The target was a TF-B3 domain-containing protein from malvids.

Target sequence: MKMISKLLTNTDVEKSLLVPSSSLGVLPFEEGHFFNINVIDKVGKAWSFPCFIQQSEGIESSVVSVGWLKFLCDRDVRVGDMVFLHQESMDDDSTGTGAQLKIEVKRKIRLLGEDIWAAVE

Starting minibinder sequence: NLMNVDLAERSLREIMKGLPRMTEDEVEDAITVAGVIQDVVREKLRNPGGFSEEQIRKLRRLLRFLGRQDRILRKQARKLERERKARNQ

Here is the predicted structure of the unmutated complex.
């Protein structure tokens, strides 16, 4: 199981989510490649995000630009929230669609004098 | 690192085959990603050191192609918006 977390920046919220290509479980990606990813959120809703691969300045590995603005609006996602992406590979990935990519978003809130990360719904 | 222009064109054409089945939200997300790529290509063309003349021609070709897809996507987005508003009338 592969998991990545990212503290969301202005760019992620205003333009597109930038994640390392390795976080999506596909290697190696070639810069310029367009594709869709299908993700399932915490309540079981399916989303299709358009993506493309780019070379990030100052980073050896490529990154993926993920078009997710409608997900942000639907879930009221904000700068400073944390996104979690995790992929479970099936033993039998015969169709190329057997791997499931799940998305969760959490927000830091103060509760009883403590900061906790709570699911955003 | 050199962008594979041919791959970019082929893969985006493949995605565009799905345009009639895309929801308004999916079309808007595609517009956003196409815009991000246009910015990447424009930046490479502003700083062309290390690119051959052929590579520069390919990047310019890609930029024109992206512009055409952007117009197609925006036309579809307007169509879907009109259809949604007509249903909500």
């Amino acid at each position: 199981m592969k998991m990545i977390s990212k503290l969301l920046t202005n760019t992620d919220v205003e333009k597109s989510l930038l994640v390392p290509s390795s976080s999506l479980g596909v290697l190696p990606f070639e810069e310029g490649h367009f594709f869709n990813i299908n993700v399932i959120d915490k309540v079981g809703k399916a989303w299709s995000f358009p993506c493309f691969i780019q070379q990030s300045e100052g980073i050896e590995s490529s990154v993926v630009s993920v078009g997710w603005l409608k997900f942000l609006c639907d879930r009221d996602v904000r700068v400073g929230d944390m996104v979690f992406l995790h992929q479970e590979s099936m033993d039998d990935d015969s169709t190329g669609t057997g791997a499931q990519l799940k998305i969760e978003v959490k927000r830091k809130i103060r509760l009883l004098g403590e900061d906790i990360w709570a699911a955003v719904e | 690192n050199l962008m594979n222009v041919d791959l970019a064109e082929r893969s985006l054409r493949e995605i565009m085959k799905g345009l009639p089945r895309m929801t308004e939200d999916e079309v808007e997300d595609a517009i956003t990603v196409a815009g991000v790529i246009q910015d990447v290509v424009r930046e490479k063309l502003r700083n062309p050191g290390g690119f051959s003349e052929e590579q520069i021609r390919k990047l310019r070709r890609l930029l024109r192609f992206l512009g055409r897809q952007d117009r197609i996507l925006r036309k579809q987005a307007r169509k879907l918006e009109r259809e949604r508003k007509a249903r909500n009338q």

All structures and outcomes here were computed predictions, untested by experiment.

Trial 1 made M3H and L7Q in the starting binder, the first parent. Under this variant, interaction with the target was predicted to be strongly disfavoured. Binder M3, in the opening loop, had rested against target E31, and L7, in helix 1, against target E30 and H33. The variant could not be placed reliably on the target. Both changes traded a hydrophobic side chain for a polar one, which may have loosened this patch.

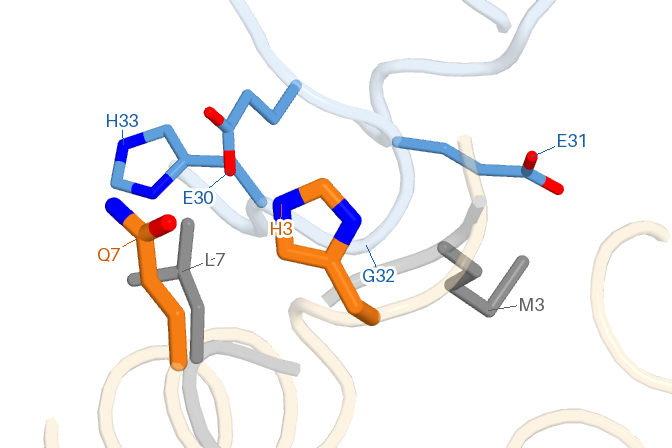
Binder changes M3H and L7Q beside target E30, E31, G32 and H33, with old side chains gray, new ones orange and target residues blue. Only one of the repeated predictions is pictured each time, with dashes for its possible hydrogen bonds; the discussion ignores those that don't recur across predictions.

In trial 2, M3N and D29Y yielded a binder predicted to grip the target far less firmly than the parent. Binder D29, in helix 2, had nestled among target P50, G67, W68 and K70, hydrogen bonding to the backbone of L69 and K70. No trustworthy bound arrangement emerged. Tyrosine was probably too bulky to keep those bonds, though the loss of M3 may also have mattered.

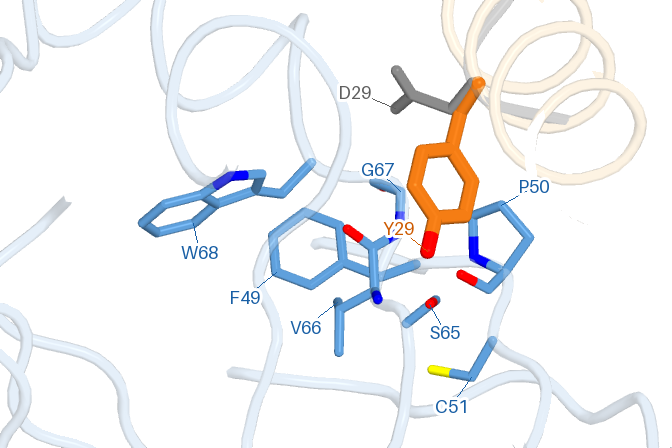
Binder D29Y, laid onto the parent's pose, near target F49, P50, G67 and W68.

In trial 3, N1S and D29N left the binder with tighter predicted binding. At the tip of the opening loop, S1 stayed against target Q55 but hydrogen bonded to target E31, where N1 had bonded to Q55. Binder N29 kept the aspartate's contacts and added a hydrogen bond to the backbone of target G67. An amide can donate as well as accept hydrogen bonds, which plausibly suited this loop, but neither change was tested alone. This variant became the parent.

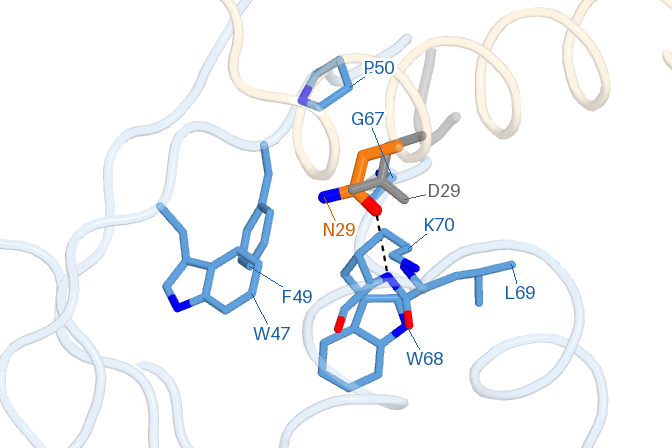
Binder D29N among target P50, G67, W68, L69 and K70.

Under N29I and I37M, in trial 4, the modelled interaction was heavily disfavoured. Binder I37, in helix 2, had lain against the rings of target F34 and F52. The variant had no dependable placement, so its contacts were unknown. An isoleucine side chain at 29 could not have replaced the asparagine's hydrogen bonds, a likely cost, and the longer methionine may have added to it.

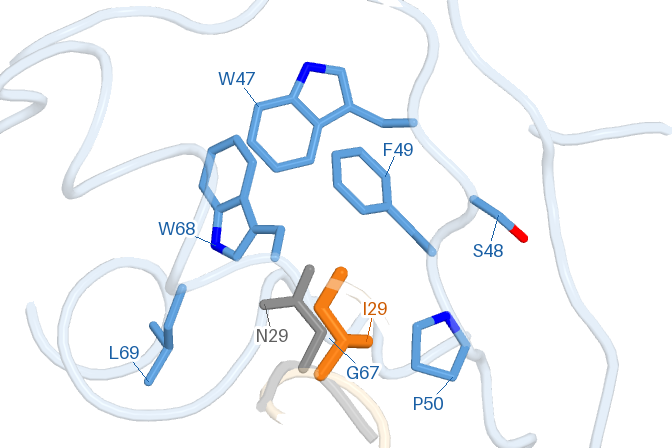
Binder N29I, superimposed on the parent's pose, near target P50, G67, W68 and L69.

Trial 5, with N29M and V36L, gave a binder expected to hold the target much less firmly than the parent. Binder V36, in helix 2, had only grazed target K15, S16, Q54 and S65. The binding mode became uncertain. Methionine is flexible but nonpolar, so the result suggested that flexibility could not stand in for hydrogen bonding at 29, although the larger leucine could have contributed.

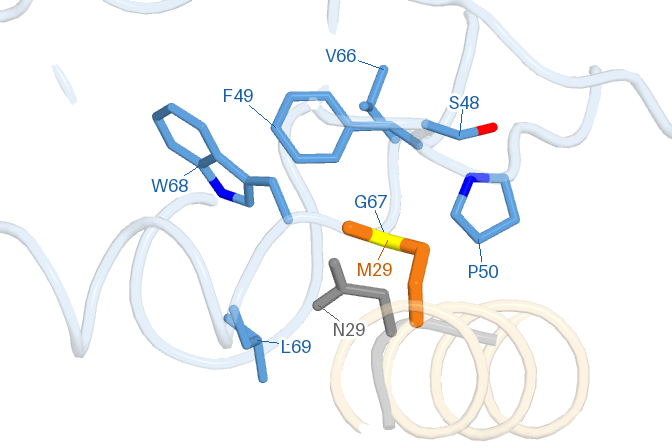
Binder N29M, overlaid on the parent's pose, near target P50, V66, G67 and W68.

In trial 6, S11V and D25E were predicted to leave the binder attached far less tightly. Binder S11, in helix 1, had hydrogen bonded to the backbone of target F34. Binder D25, in helix 2, had formed a salt bridge with target K45 and touched W47 and K70, close to the like charge of D74. No convincing complex was obtained. Valine removed a hydroxyl while glutamate preserved the charge, making S11V the likelier cause, though it was not isolated.

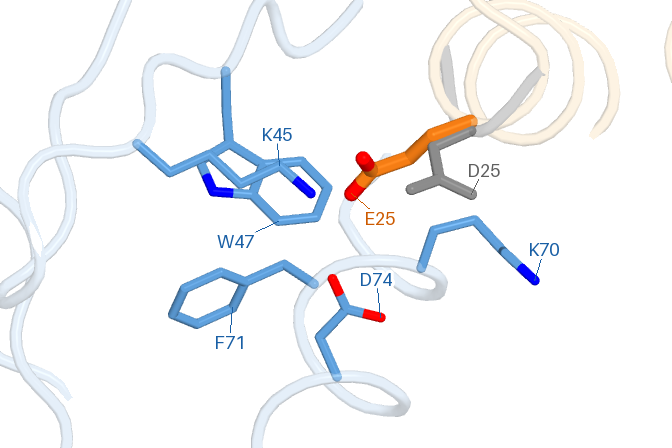
Binder D25E, laid onto the parent's pose, near target K45, W47, K70 and D74.

Under A34V and I37A, in trial 7, the computed interaction was strongly favoured. Both changes lay in helix 2. Binder A37 still met target F34 and F52, and V34 brushed target F34, where A34 had made no lasting contact. Elsewhere, binder M3 gained contact with target G32, binder I15 with target N36, and binder V33 with target C51. A smaller residue at 37 may have let the helices settle closer to the target's strands, with the valine possibly helping. Both changes were carried into the new parent.

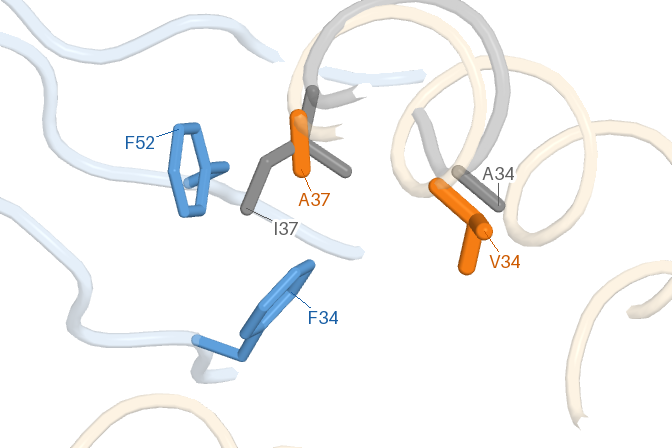
Binder A34V and I37A beside target F34 and F52.

In trial 8, N29D and A37P produced a binder predicted to grip about as firmly as the parent, which was retained. Binder D29 gave up the hydrogen bond to target G67 but formed a salt bridge with target K70, perhaps an even exchange. Binder P37 stayed against target F34 and F52, while peripheral contacts shifted. Proline usually strains a helix, but its compact ring may have suited the limited room.

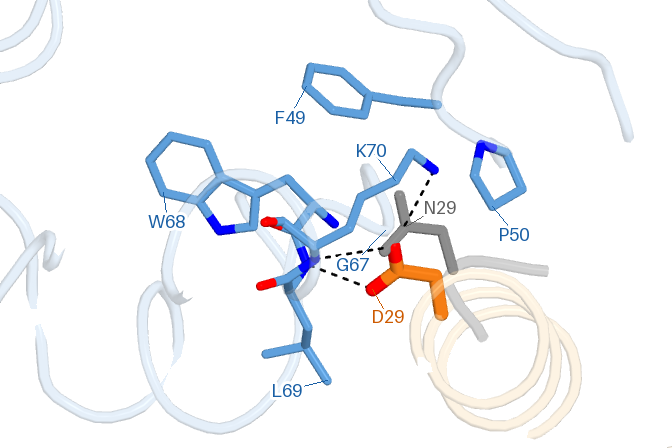
Binder N29D among target P50, G67, W68, L69 and K70.

Trial 9, with I15E and D25G, left predicted binding about as tight as before, and the parent stayed. In helix 1, E15 kept the isoleucine's contacts with target F34 and F35 but not N36. Binder G25 scarcely reached target K70, and binder N29 lost its packing against that lysine. Removing D25 also took a negative charge away from target D74, which may have offset these losses.

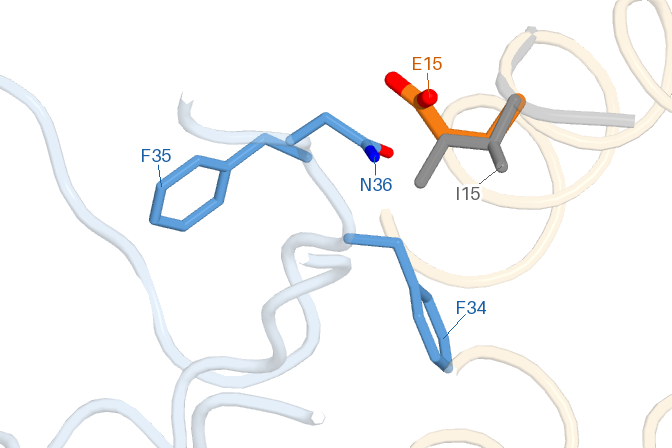
Binder I15E beside target F34, F35 and N36.

With S11R and K44I, in trial 10, interaction was predicted to be sharply disfavoured. Binder K44, in helix 2, had formed a salt bridge with target E31. The variant found no well-defined position on the target. Arginine was probably too large for the spot where serine met the backbone of target F34, and isoleucine could not pair with a charge, so both changes may have hurt.

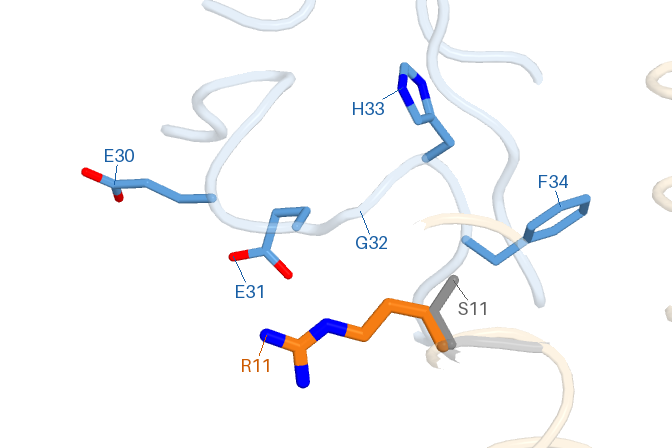
Binder S11R beside target E30, E31, G32, H33 and F34.

In trial 11, S1Y and E26N yielded a binder with a weaker modelled grip than the parent. Binder Y1 still touched target Q55 but lacked the serine's hydrogen bond to target E31. Position 26, in helix 2, only skimmed target S48 with either side chain. Binder V36 gained contact with target S65, while binder V40 parted from target F52. That separation and the missing hydrogen bond may have accounted for the decline.

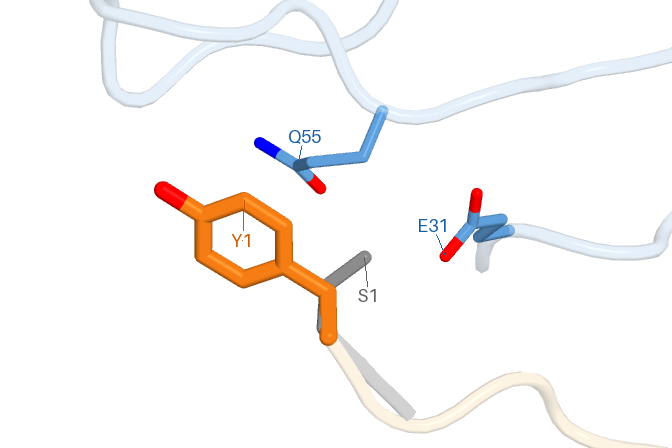
Binder S1Y beside target E31 and Q55.

In trial 12, A37I and K44G were expected to leave the binder bound much less tightly. Binder I37 still lay against target F34 and F52, but G44 lost the salt bridge to target E31. Binder I15, V33 and V40 lost contact with target N36, C51 and F52, respectively. Gains elsewhere, including a salt bridge from binder D25 to target K45, did not compensate. This partly reversed trial 7, consistent with bulk at 37 holding the helices away, although glycine could also have destabilised helix 2.

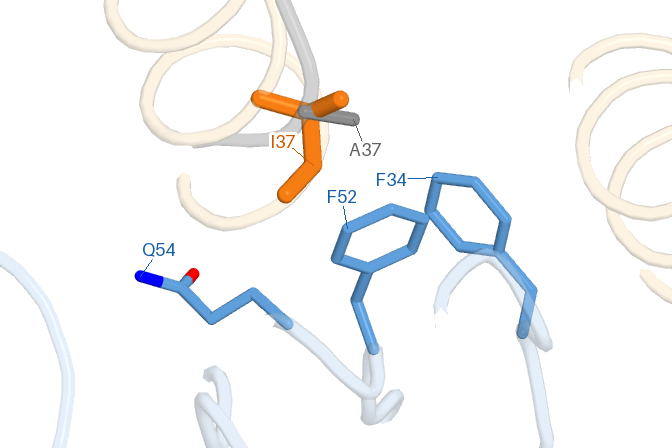
Binder A37I beside target F34, F52 and Q54.

Under S11I and A37F, in trial 13, the predicted interaction was greatly disfavoured. No reliable complex was available to inspect. Isoleucine removed the hydroxyl that had bonded to the backbone of target F34, and phenylalanine put a large ring where alanine had met target F34 and F52. Crowding around these aromatic residues was a plausible explanation for either change.

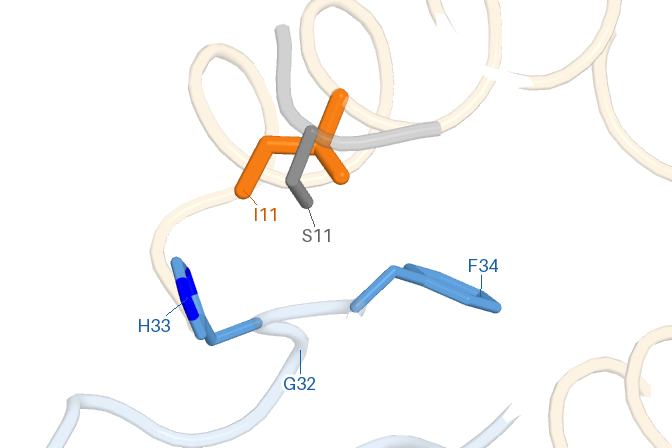
Binder S11I beside target G32, H33 and F34.

Trial 14, with E26D and K44I, gave a binder computed to hold on less firmly than the parent. Binder D26 remained at the fringe of target S48, as the glutamate had been, whereas I44 made no persistent contact. The lost salt bridge to target E31 was therefore the likelier cause. The drop was milder than in trial 10, which shared K44I, suggesting that S11R had carried its own cost.

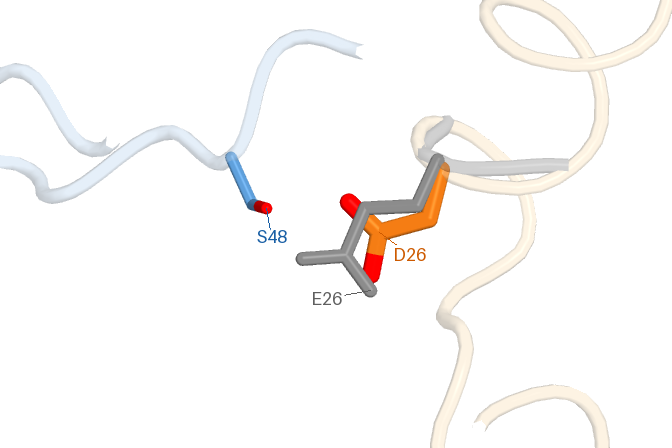
Binder E26D beside target S48.

In trial 15, S1K and T32H left the binder with looser predicted binding. In helix 2, H32 lay against target K15 and L69, which threonine had hardly reached, and hydrogen bonded to the K15 backbone. However, binder V36 lost contact with target K15, and binder K1 lost the hydrogen bond to target E31 and only grazed Q55. The histidine's new contacts apparently did not make up for these losses.

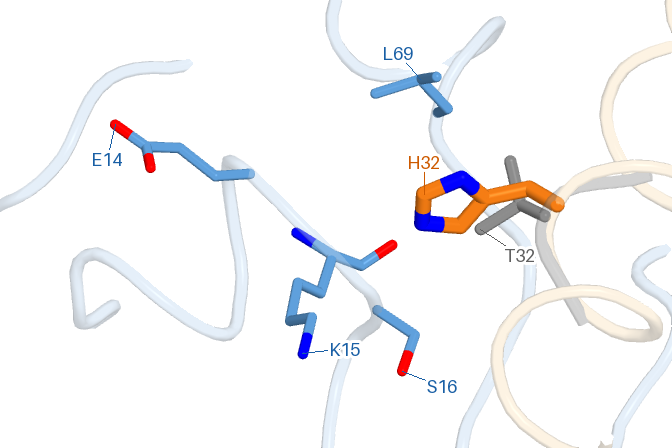
Binder T32H beside target E14, K15, S16 and L69.

Under L2V and A30L, in trial 16, interaction with the target was predicted to be favoured. Binder position 2, in the opening loop, made only glancing contact with target E31 before and after. In helix 2, L30 rested on target P50, which alanine had scarcely reached, while binder I15 lost contact with target N36. Hydrophobic cover for the proline ring seemed the likelier source of the gain, though the changes were not separated. This variant became the parent.

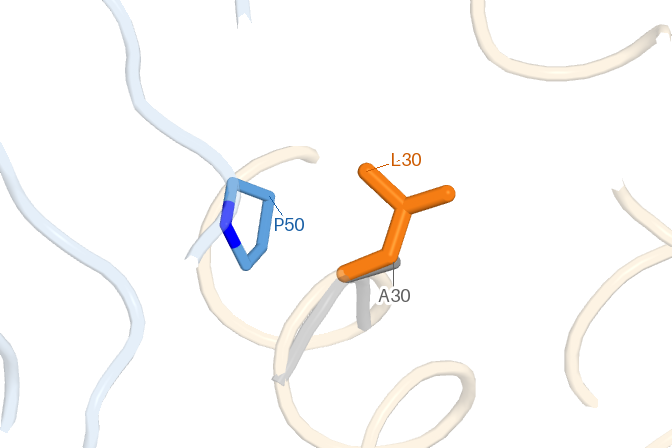
Binder A30L beside target P50.

In trial 17, N29W and L30V yielded a binder predicted to grip far less firmly than the parent. Binder V30 still touched target P50. Binder W29 spread across target W47, F49, P50, V66, G67 and K70, but made none of the asparagine's hydrogen bonds to the backbone. Binder E28 also lost its packing against target K70, and target K15 lost both its contact with binder V36 and its salt bridge with binder D39. Broad aromatic contact appeared to be a poor substitute for a close polar fit.

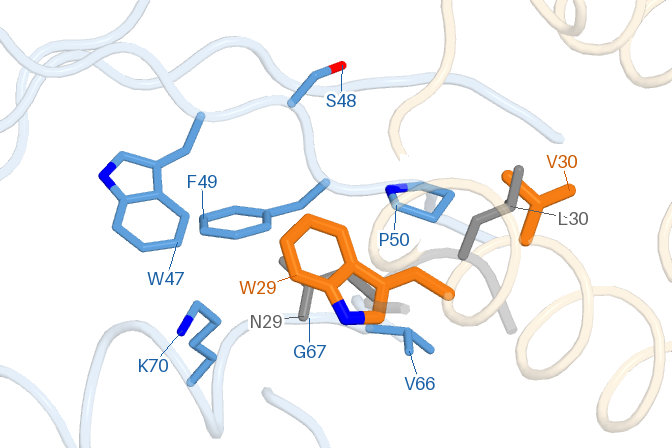
Binder N29W and L30V among target W47, F49, P50, V66, G67 and K70.

The best design overall came from trial 16. It carried N1S, L2V, D29N, A30L, A34V and I37A, and its predicted binding was far better than that of the start.

Final sequence: SVMNVDLAERSLREIMKGLPRMTEDEVENLITVVGVAQDVVREKLRNPGGFSEEQIRKLRRLLRFLGRQDRILRKQARKLERERKARNQ

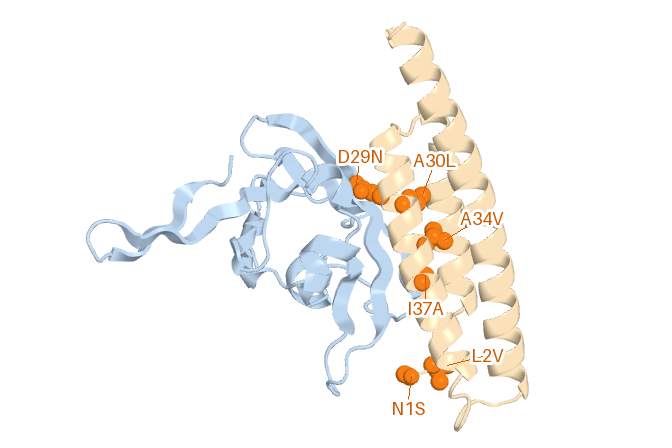
The whole final complex, with the target pale blue, the binder pale orange and side chains that differ from the start as orange spheres.

The predictions favoured a binder that laid closely fitting hydrophobic side chains over target F34, P50 and F52. Binder L12, I15, L30, V33, A37, V40 and L66 covered this surface. Position 37 did best with a compact residue, alanine or proline, alongside valine at 34, and leucine at 30 supplied the reach to target P50. Binder M3 and L7 lay along target E30 to H33, where binder N4 added hydrogen bonds.

Around this core, the predictions favoured specific polar groups on the binder: serine at 11 for the backbone of target F34, asparagine or aspartate at 29 for the backbone of target L69 and K70, and lysine at 44 opposite target E31. Binder E28 and D39 paired with target K70 and K15, and variants with serine at 1 fared better than those with tyrosine or lysine. Because changes came in pairs, these preferences remained inferences. The substitutions to avoid appeared to be nonpolar or aromatic residues at 29, larger ones at 11, bulky ones at 37, and loss of the positive charge at 44.